The target is mouse alpha-1 syntrophin, residues 77–171.

Target sequence: GSLQRRRVTVRKADAGGLGISIKGGRENKMPILISKIFKGLAADQTEALFVGDAILSVNGEDLSSATHDEAVQALKKTGKEVVLEVKYMK

Starting antibody Fv, with each chain numbered sequentially: VH: QVQLVQSGAEVKKPGSSVKVSCKASGGSSSSAVFSWVRQAPGQGLEWMGSIPLFPGRTNYAQKFQGRVTITADESTSTAYMELSSLRSEDTAVYYCARKYGALPYHWGQGTLVTVSS VL: DIQMTQSPSSVSASVGDRVTITCRASQGIYNFLNWYQQKPGKAPKLLIYAASRLQSGVPSRFSGSGSGTDFTLTISSLQPEDFATYYCQQGGSPSTFGQGTKVEIK

Predicted complex (target, then binder):
Amino acid sequence: GSLQRRRVTVRKADAGGLGISIKGGRENKMPILISKIFKGLAADQTEALFVGDAILSVNGEDLSSATHDEAVQALKKTGKEVVLEVKYMK
Amino acid sequence: QVQLVQSGAEVKKPGSSVKVSCKASGGSSSSAVFSWVRQAPGQGLEWMGSIPLFPGRTNYAQKFQGRVTITADESTSTAYMELSSLRSEDTAVYYCARKYGALPYHWGQGTLVTVSS
Amino acid sequence: DIQMTQSPSSVSASVGDRVTITCRASQGIYNFLNWYQQKPGKAPKLLIYAASRLQSGVPSRFSGSGSGTDFTLTISSLQPEDFATYYCQQGGSPSTFGQGTKVEIK
Repeated sequence: GSLQRRRVTVRKADAGGLGISIKGGRENKMPILISKIFKGLAADQTEALFVGDAILSVNGEDLSSATHDEAVQALKKTGKEVVLEVKYMK
Repeated sequence: QVQLVQSGAEVKKPGSSVKVSCKASGGSSSSAVFSWVRQAPGQGLEWMGSIPLFPGRTNYAQKFQGRVTITADESTSTAYMELSSLRSEDTAVYYCARKYGALPYHWGQGTLVTVSS
Repeated sequence: DIQMTQSPSSVSASVGDRVTITCRASQGIYNFLNWYQQKPGKAPKLLIYAASRLQSGVPSRFSGSGSGTDFTLTISSLQPEDFATYYCQQGGSPSTFGQGTKVEIK
């Protein structure tokens, strides 16, 4: 029984990333979780991403078994428009 | 194409409540966010609040906190806005709008609510 | 809440004129600024998003610029269908609109 998966499109600012922090990863026996959403930045602007969301994929790239570093790299290599697949874990 | 259809115009007495519905058809998504914006006659646009279709956690403009209730029914892709303790200055066209993440809003046709004795 | 101040409140112009509308945010909002056109009795229509990106189907005579706190919408050569009211919007939560700028025929 999973909570519903969601696809959220995030459009980055000209000077900035997605505006999130992540925690967890395979080496920590945790999914990749959004740990912080920075007020006013791209993720916050969607109104559809929340602390505690597990990031399941980034632009179709599966992160369900990613290490923390793999997830960071996947998020860093994105362009200005990013599609996240997420699932709220609580 | 997403189309938003709002409930019909209403005439209300001061002190009562109104509930406006907004049903989305086509292009359904659980990541949708509904927003409510009103416009009094001859005035500008005023954002009232929003609700992500899931998990349904609302955000309200401070001006309306305590008087507005925004809800959504994911199974029918319908959002609702209820405004209580109506006054004459609440006479306005009430718009719903829906977006997916960073994409632009699609707007409903608007619902005229007239508050008069 | 972030306040959005538009100027001017109205402009009287002729077909072919260049029209410039400004919008100032009370604090930095990066490029998260939208511009809308609204005609009487109609819902607002998105023209520009992310400060400078033209929405699909919007004529190229419309352009947007700015970042941070100061933003501009420009209509390079006003057409008869452009007489309308224009609003800026910062897309945060809570979101806010400017008070509007009415573009009228001279």

All the structures and binding effects here are computed estimates, which only experiments could confirm.

## Variant 1: light-chain F32W

We begin with light-chain F32W, in CDR-L1, where Phe32 rests against the target's Ala13, Leu41, Ala42 and Gln45. With tryptophan in place, the binder is predicted to underperform the working design, so we keep phenylalanine. The variant has no reliable pose to inspect, but the larger ring may be too bulky for this mostly nonpolar patch.

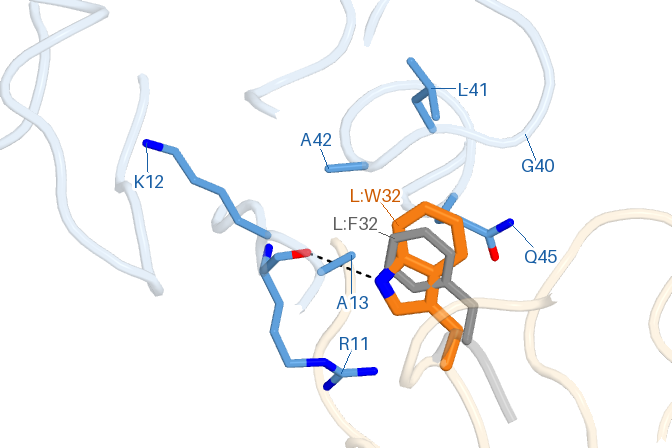
Light-chain F32W near target Ala13, Leu41, Ala42 and Gln45, with the old side chain in gray, the new one in orange and target residues in blue. Only one of the repeated predictions is pictured each time, with dashes for its possible hydrogen bonds; the text follows the consensus of the predictions, so the two can differ.

## Variant 2: light-chain F32S

Light-chain F32S replaces the same ring, which covers target Ala13, Leu41, Ala42 and Gln45, with a small polar group. For this variant, the predicted strength of binding shrinks sharply, and the pose is again uncertain. Serine presumably leaves the patch uncovered. Taken together, the two results suggest that phenylalanine is a good fit in size and greasiness, and it stays.

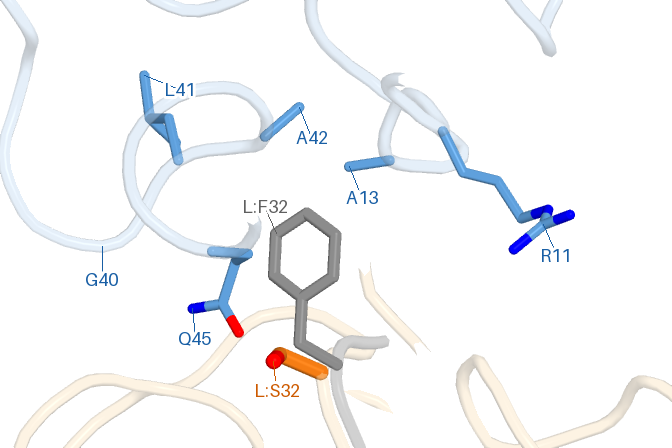
Light-chain F32S, laid onto the earlier design's pose, with target Ala13, Leu41, Ala42 and Gln45.

## Variant 3: heavy-chain G101S

In CDR-H3, heavy-chain G101S adds a side chain where glycine only grazes target Val8, Thr9 and Thr46. If this mutation were made, predicted binding would be essentially untouched, so we leave it behind.

Ser101 lies against target Thr9 and hydrogen-bonds to its backbone. However, neighboring heavy-chain Ala102 loses its own backbone bond to Thr9 and its contact with target Val10. Along with shifts elsewhere, this looks like an even trade.

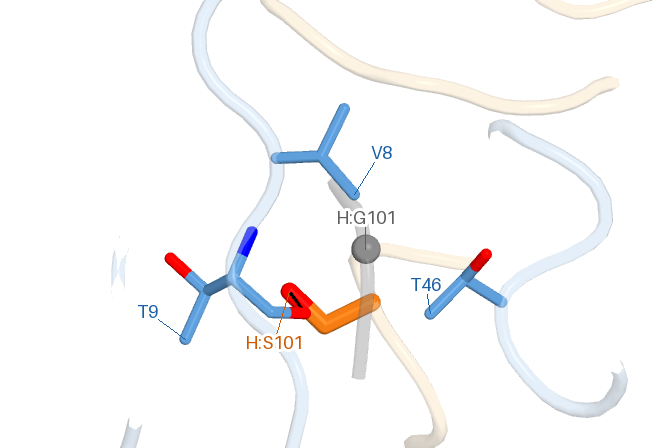
Heavy-chain G101S with target Val8, Thr9 and Thr46.

## Variant 4: light-chain Y30N

Light-chain Y30N changes a CDR-L1 tyrosine that leans on target Ala13 and Leu41. Per the model, binding moves neither up nor down relative to the working design, and we keep tyrosine.

Asn30 still reaches Ala13 but not Leu41. Elsewhere, light-chain Gly91 and Ser93 gain hydrogen bonds, while heavy-chain Ser30 and Ala102 each lose one. The aromatic ring seems dispensable, at least with a small, neutral replacement.

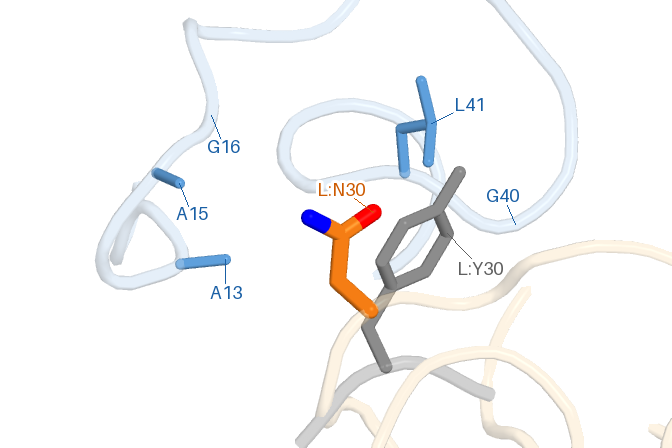
Light-chain Y30N with target Ala13, Gly40 and Leu41.

## Variant 5: heavy-chain S50E

Now to CDR-H2 and heavy-chain S50E, where Ser50 hydrogen-bonds to target Glu47. The modeled complex suggests that this mutation greatly loosens binding, so serine stays. No dependable pose emerges. The likely trouble is that glutamate removes a hydrogen-bond donor and puts a longer, negatively charged side chain beside the target's own negative charge.

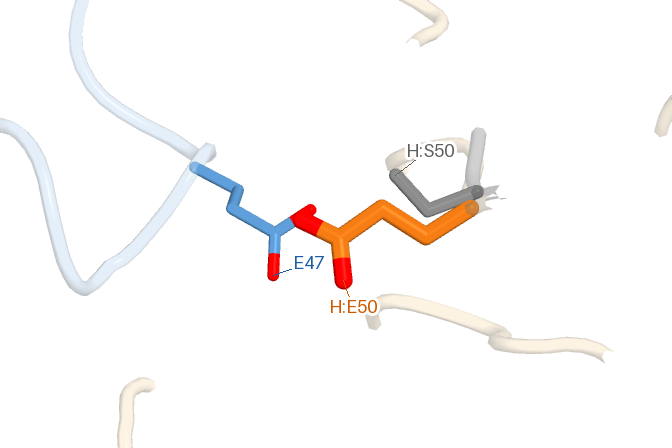
Heavy-chain S50E, laid onto the earlier design's pose, with target Glu47.

## Variant 6: heavy-chain Y105H

Heavy-chain Y105H alters a CDR-H3 tyrosine that just brushes target Glu47. The thing to know about this mutation is that it is predicted to leave the interaction much as it was, and we don't adopt it.

His105 makes no lasting contact with the target. Light-chain Asn31 picks up target Ala13, and heavy-chain Ser30 loses its bond to the backbone of target Arg5. Probably the tyrosine contributes little to begin with.

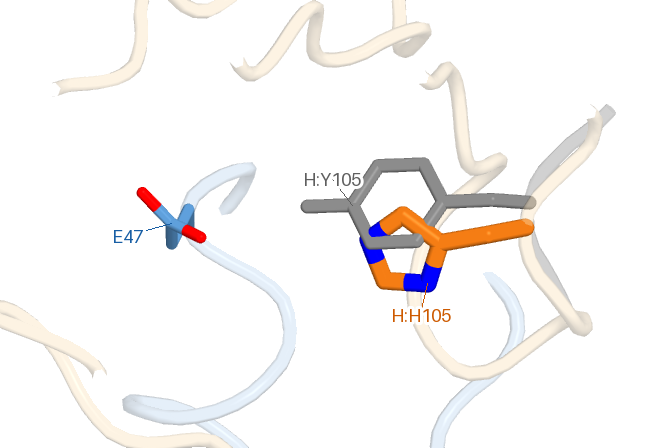
Heavy-chain Y105H with target Glu47.

## Variant 7: heavy-chain Y105L

Heavy-chain Y105L swaps that same tyrosine, with its faint touch on target Glu47, for an aliphatic side chain. With leucine in place, the binder appears to match the working design in predicted binding, so tyrosine remains.

Leu105 only skims target Arg11. Among other shifts, heavy-chain Asn59 gains a hydrogen bond to Glu47, while heavy-chain Ala102 loses its bonds to target Thr9 and Arg11. Three different residues fare alike at position 105, which suggests it is peripheral.

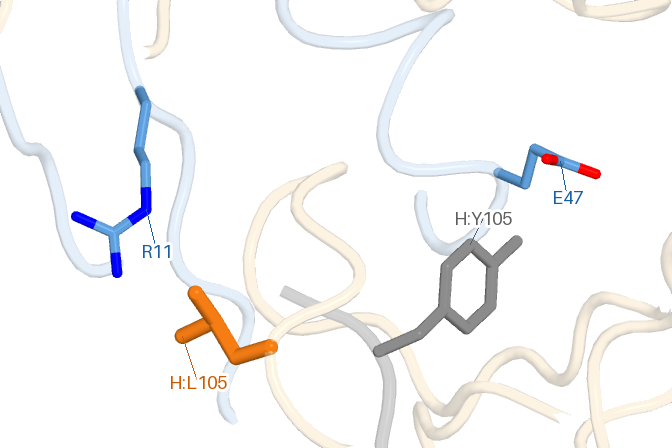
Heavy-chain Y105L with target Arg11 and Glu47.

## Variant 8: heavy-chain V33K

Heavy-chain V33K puts a positive charge in CDR-H1, where valine sits against target Glu47. For this variant, the expected strength of binding falls steeply, and we keep valine.

You might picture a salt bridge, but the model cannot place the complex with confidence. Heavy-chain Lys99 already pairs with Glu47, and there may be no room for another long side chain.

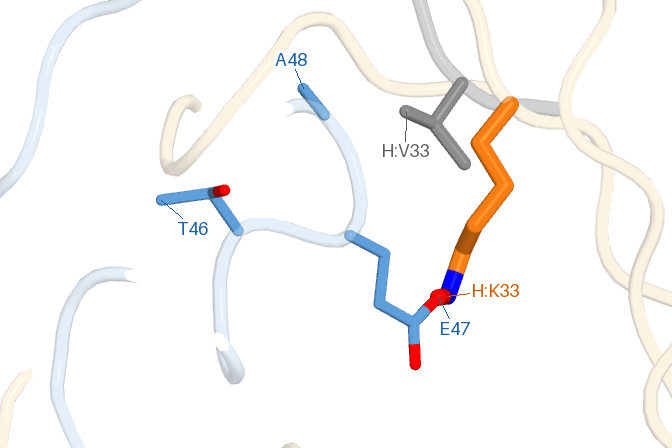
Heavy-chain V33K with target Thr46, Glu47 and Ala48.

## Variant 9: heavy-chain S50Y

Heavy-chain S50Y replaces the serine that bonds to target Glu47 with a residue carrying its hydroxyl on a ring. If this mutation were made, predicted binding would be badly compromised, so we set it aside.

There is no trustworthy pose. Since neutral tyrosine and charged glutamate both do poorly, charge alone cannot explain this position. Both are larger than serine, which suggests that only a short side chain fits.

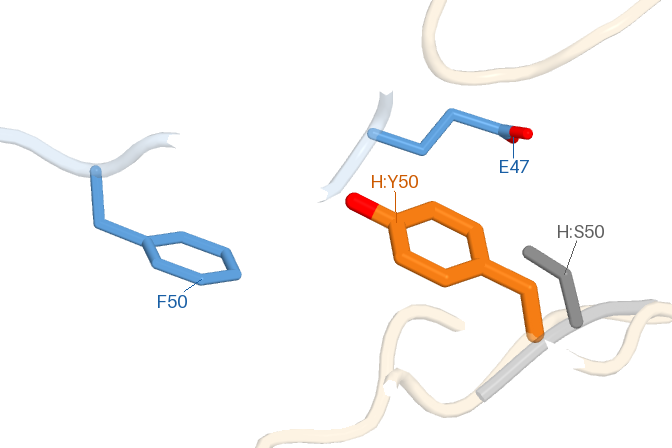
Heavy-chain S50Y with target Glu47 and Phe50.

## Variant 10: heavy-chain V33L

Heavy-chain V33L adds one carbon to the valine touching target Glu47 and moves its branch point outward. Per the model, binding moves far downward, and valine stays.

The pose is unresolved here too. Leucine is nonpolar like valine, yet it shares lysine's fate, so the constraint is probably size and shape. Heavy-chain positions 33 and 50 seem to form a tight enclosure around Glu47.

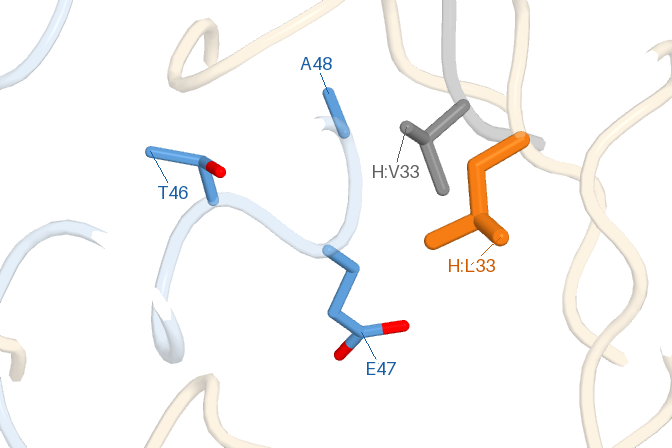
Heavy-chain V33L with target Thr46, Glu47 and Ala48.

## Variant 11: light-chain Y30R

Light-chain Y30R brings a positive charge to the position where tyrosine meets target Ala13 and Leu41. The modeled complex suggests that this loosens binding relative to the working design, and we drop it.

Without a firm pose, we can only infer why. Asparagine is tolerated, so losing the ring is unlikely to be the whole cause. A long, charged side chain may simply suit this nonpolar surface poorly.

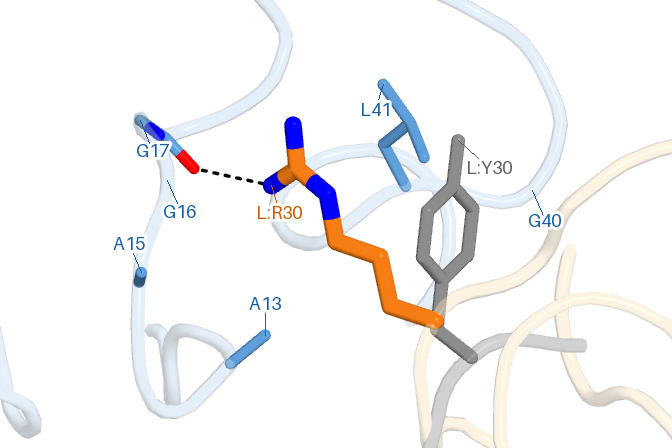
Light-chain Y30R with target Ala13, Gly40 and Leu41.

## Variant 12: heavy-chain P52S

Heavy-chain P52S changes a CDR-H2 proline that lies against target Phe50. The thing to know about this mutation is that it is predicted to strengthen the interaction greatly. It becomes our working design.

Ser52 gives up the Phe50 contact and hydrogen-bonds to the backbone of target Glu47, something proline has no donor for. Heavy-chain Phe54 also gains contact with target Ser2, while heavy-chain Ser30 loses its bond to target Arg5. The new bond at Glu47 is the likely source of the gain, perhaps helped by a less constrained loop.

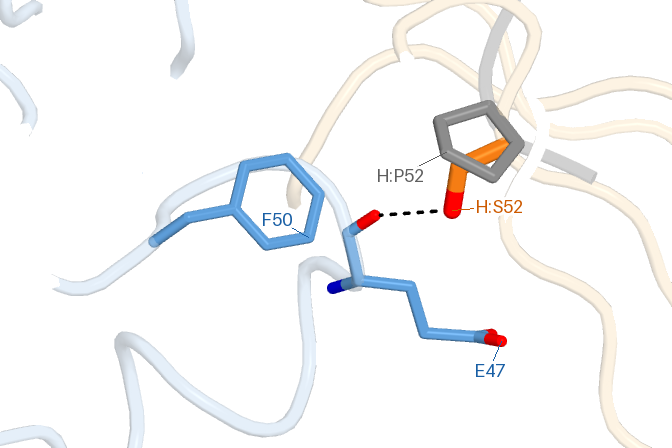
Heavy-chain P52S with target Glu47 and Phe50.

## Variant 13: heavy-chain A102S

On top of P52S, we add heavy-chain A102S in CDR-H3. Ala102 touches target Val10 and Arg11, and its backbone hydrogen-bonds to the Thr9 backbone and to Arg11. With serine in place, the binder is predicted to outbind the working design, so we carry this mutation forward too.

Ser102 keeps the Thr9 bond and the packing, and its link to Arg11 now runs from its hydroxyl to the target's backbone. That fit along the strand plausibly outweighs two losses: the salt bridge from heavy-chain Lys99 to target Glu47, and the bond from light-chain Gly92 to target Gln45.

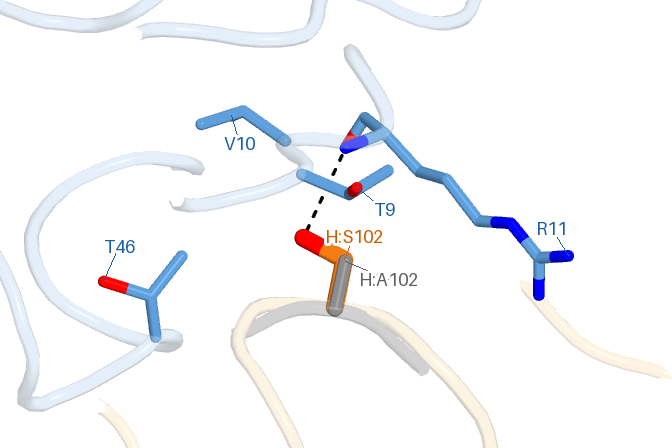
Heavy-chain A102S with target Thr9, Val10 and Arg11.

## Variant 14: heavy-chain Y100L

Heavy-chain Y100L changes a CDR-H3 tyrosine that has only glancing contact with target Thr9. For this variant, the predicted strength of binding persists, and we keep tyrosine.

Leu100 has no consistent contact with the target. The salt bridge between heavy-chain Lys99 and target Glu47 returns without evident benefit, hinting that this charge pair is not decisive.

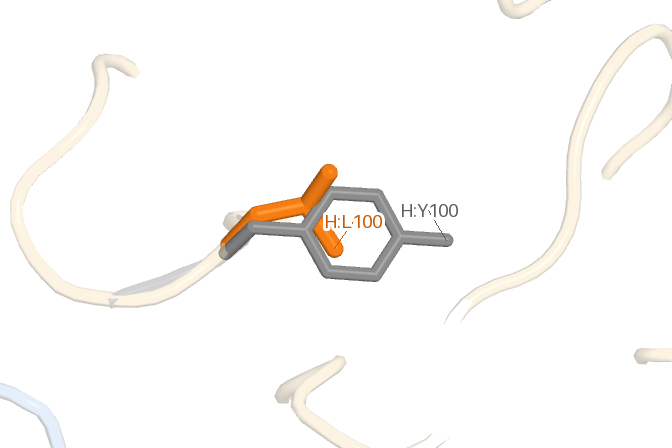
Heavy-chain Y100L, with no target residue close enough to be drawn.

## Variant 15: light-chain R53S

Light-chain R53S removes a CDR-L2 arginine that sits near another positive charge, target Lys80. If this mutation were made, binding would probably be unaffected according to the model, so arginine stays.

Ser53 makes no stable contact with the target. Any repulsion it relieves is presumably weak, perhaps because water screens the two charges.

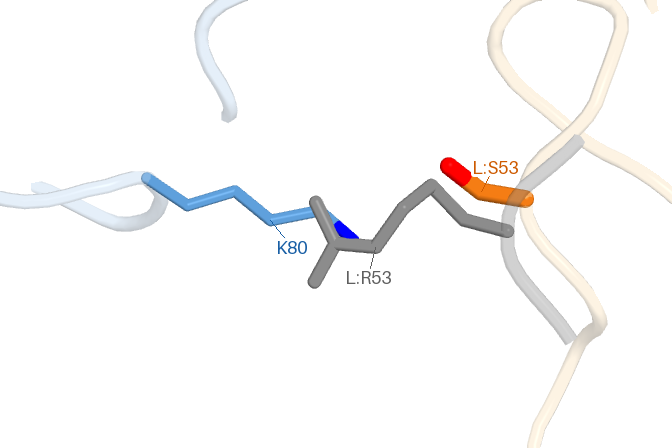
Light-chain R53S with target Lys80.

## What the target wants

The best design overall carries heavy-chain P52S and A102S. It has a confidently modeled interface and is predicted to bind far better than the starting antibody.

Final design: VH: QVQLVQSGAEVKKPGSSVKVSCKASGGSSSSAVFSWVRQAPGQGLEWMGSISLFPGRTNYAQKFQGRVTITADESTSTAYMELSSLRSEDTAVYYCARKYGSLPYHWGQGTLVTVSS VL: DIQMTQSPSSVSASVGDRVTITCRASQGIYNFLNWYQQKPGKAPKLLIYAASRLQSGVPSRFSGSGSGTDFTLTISSLQPEDFATYYCQQGGSPSTFGQGTKVEIK

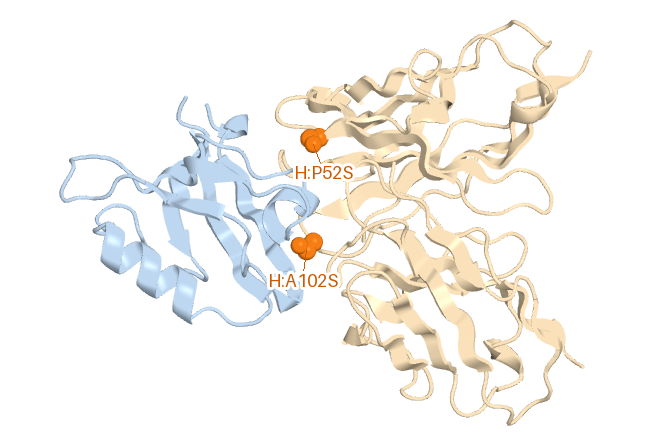
The whole final complex, with the target in pale blue, the binder in pale orange and the side chains changed by heavy-chain P52S and A102S as orange spheres.

The predictions favor a close fit around target Glu47. That means compact valine at heavy-chain 33, serine at 50 to bond the carboxylate, and serine at 52 to bond the backbone. Heavy-chain Asn59 adds another bond to Glu47, and Lys99 reaches the backbone of target Gln45 and Thr46.

Along the target strand from Thr9 to Arg11, they favor serine at heavy-chain 102, which pairs with the backbone while adding little bulk. Over the patch around target Ala13 and Leu41, they favor phenylalanine at light-chain 32, with a neutral residue at light-chain 30. The changes tried at heavy-chain 100, 101 and 105 and light-chain 53 make little predicted difference.

The predictions argue against larger side chains at heavy-chain 33 and 50, whatever their charge, against enlarging or shrinking light-chain Phe32, and against arginine at light-chain 30. What they reward most is a small hydroxyl side chain that reaches the target's backbone without displacing its neighbors from that backbone.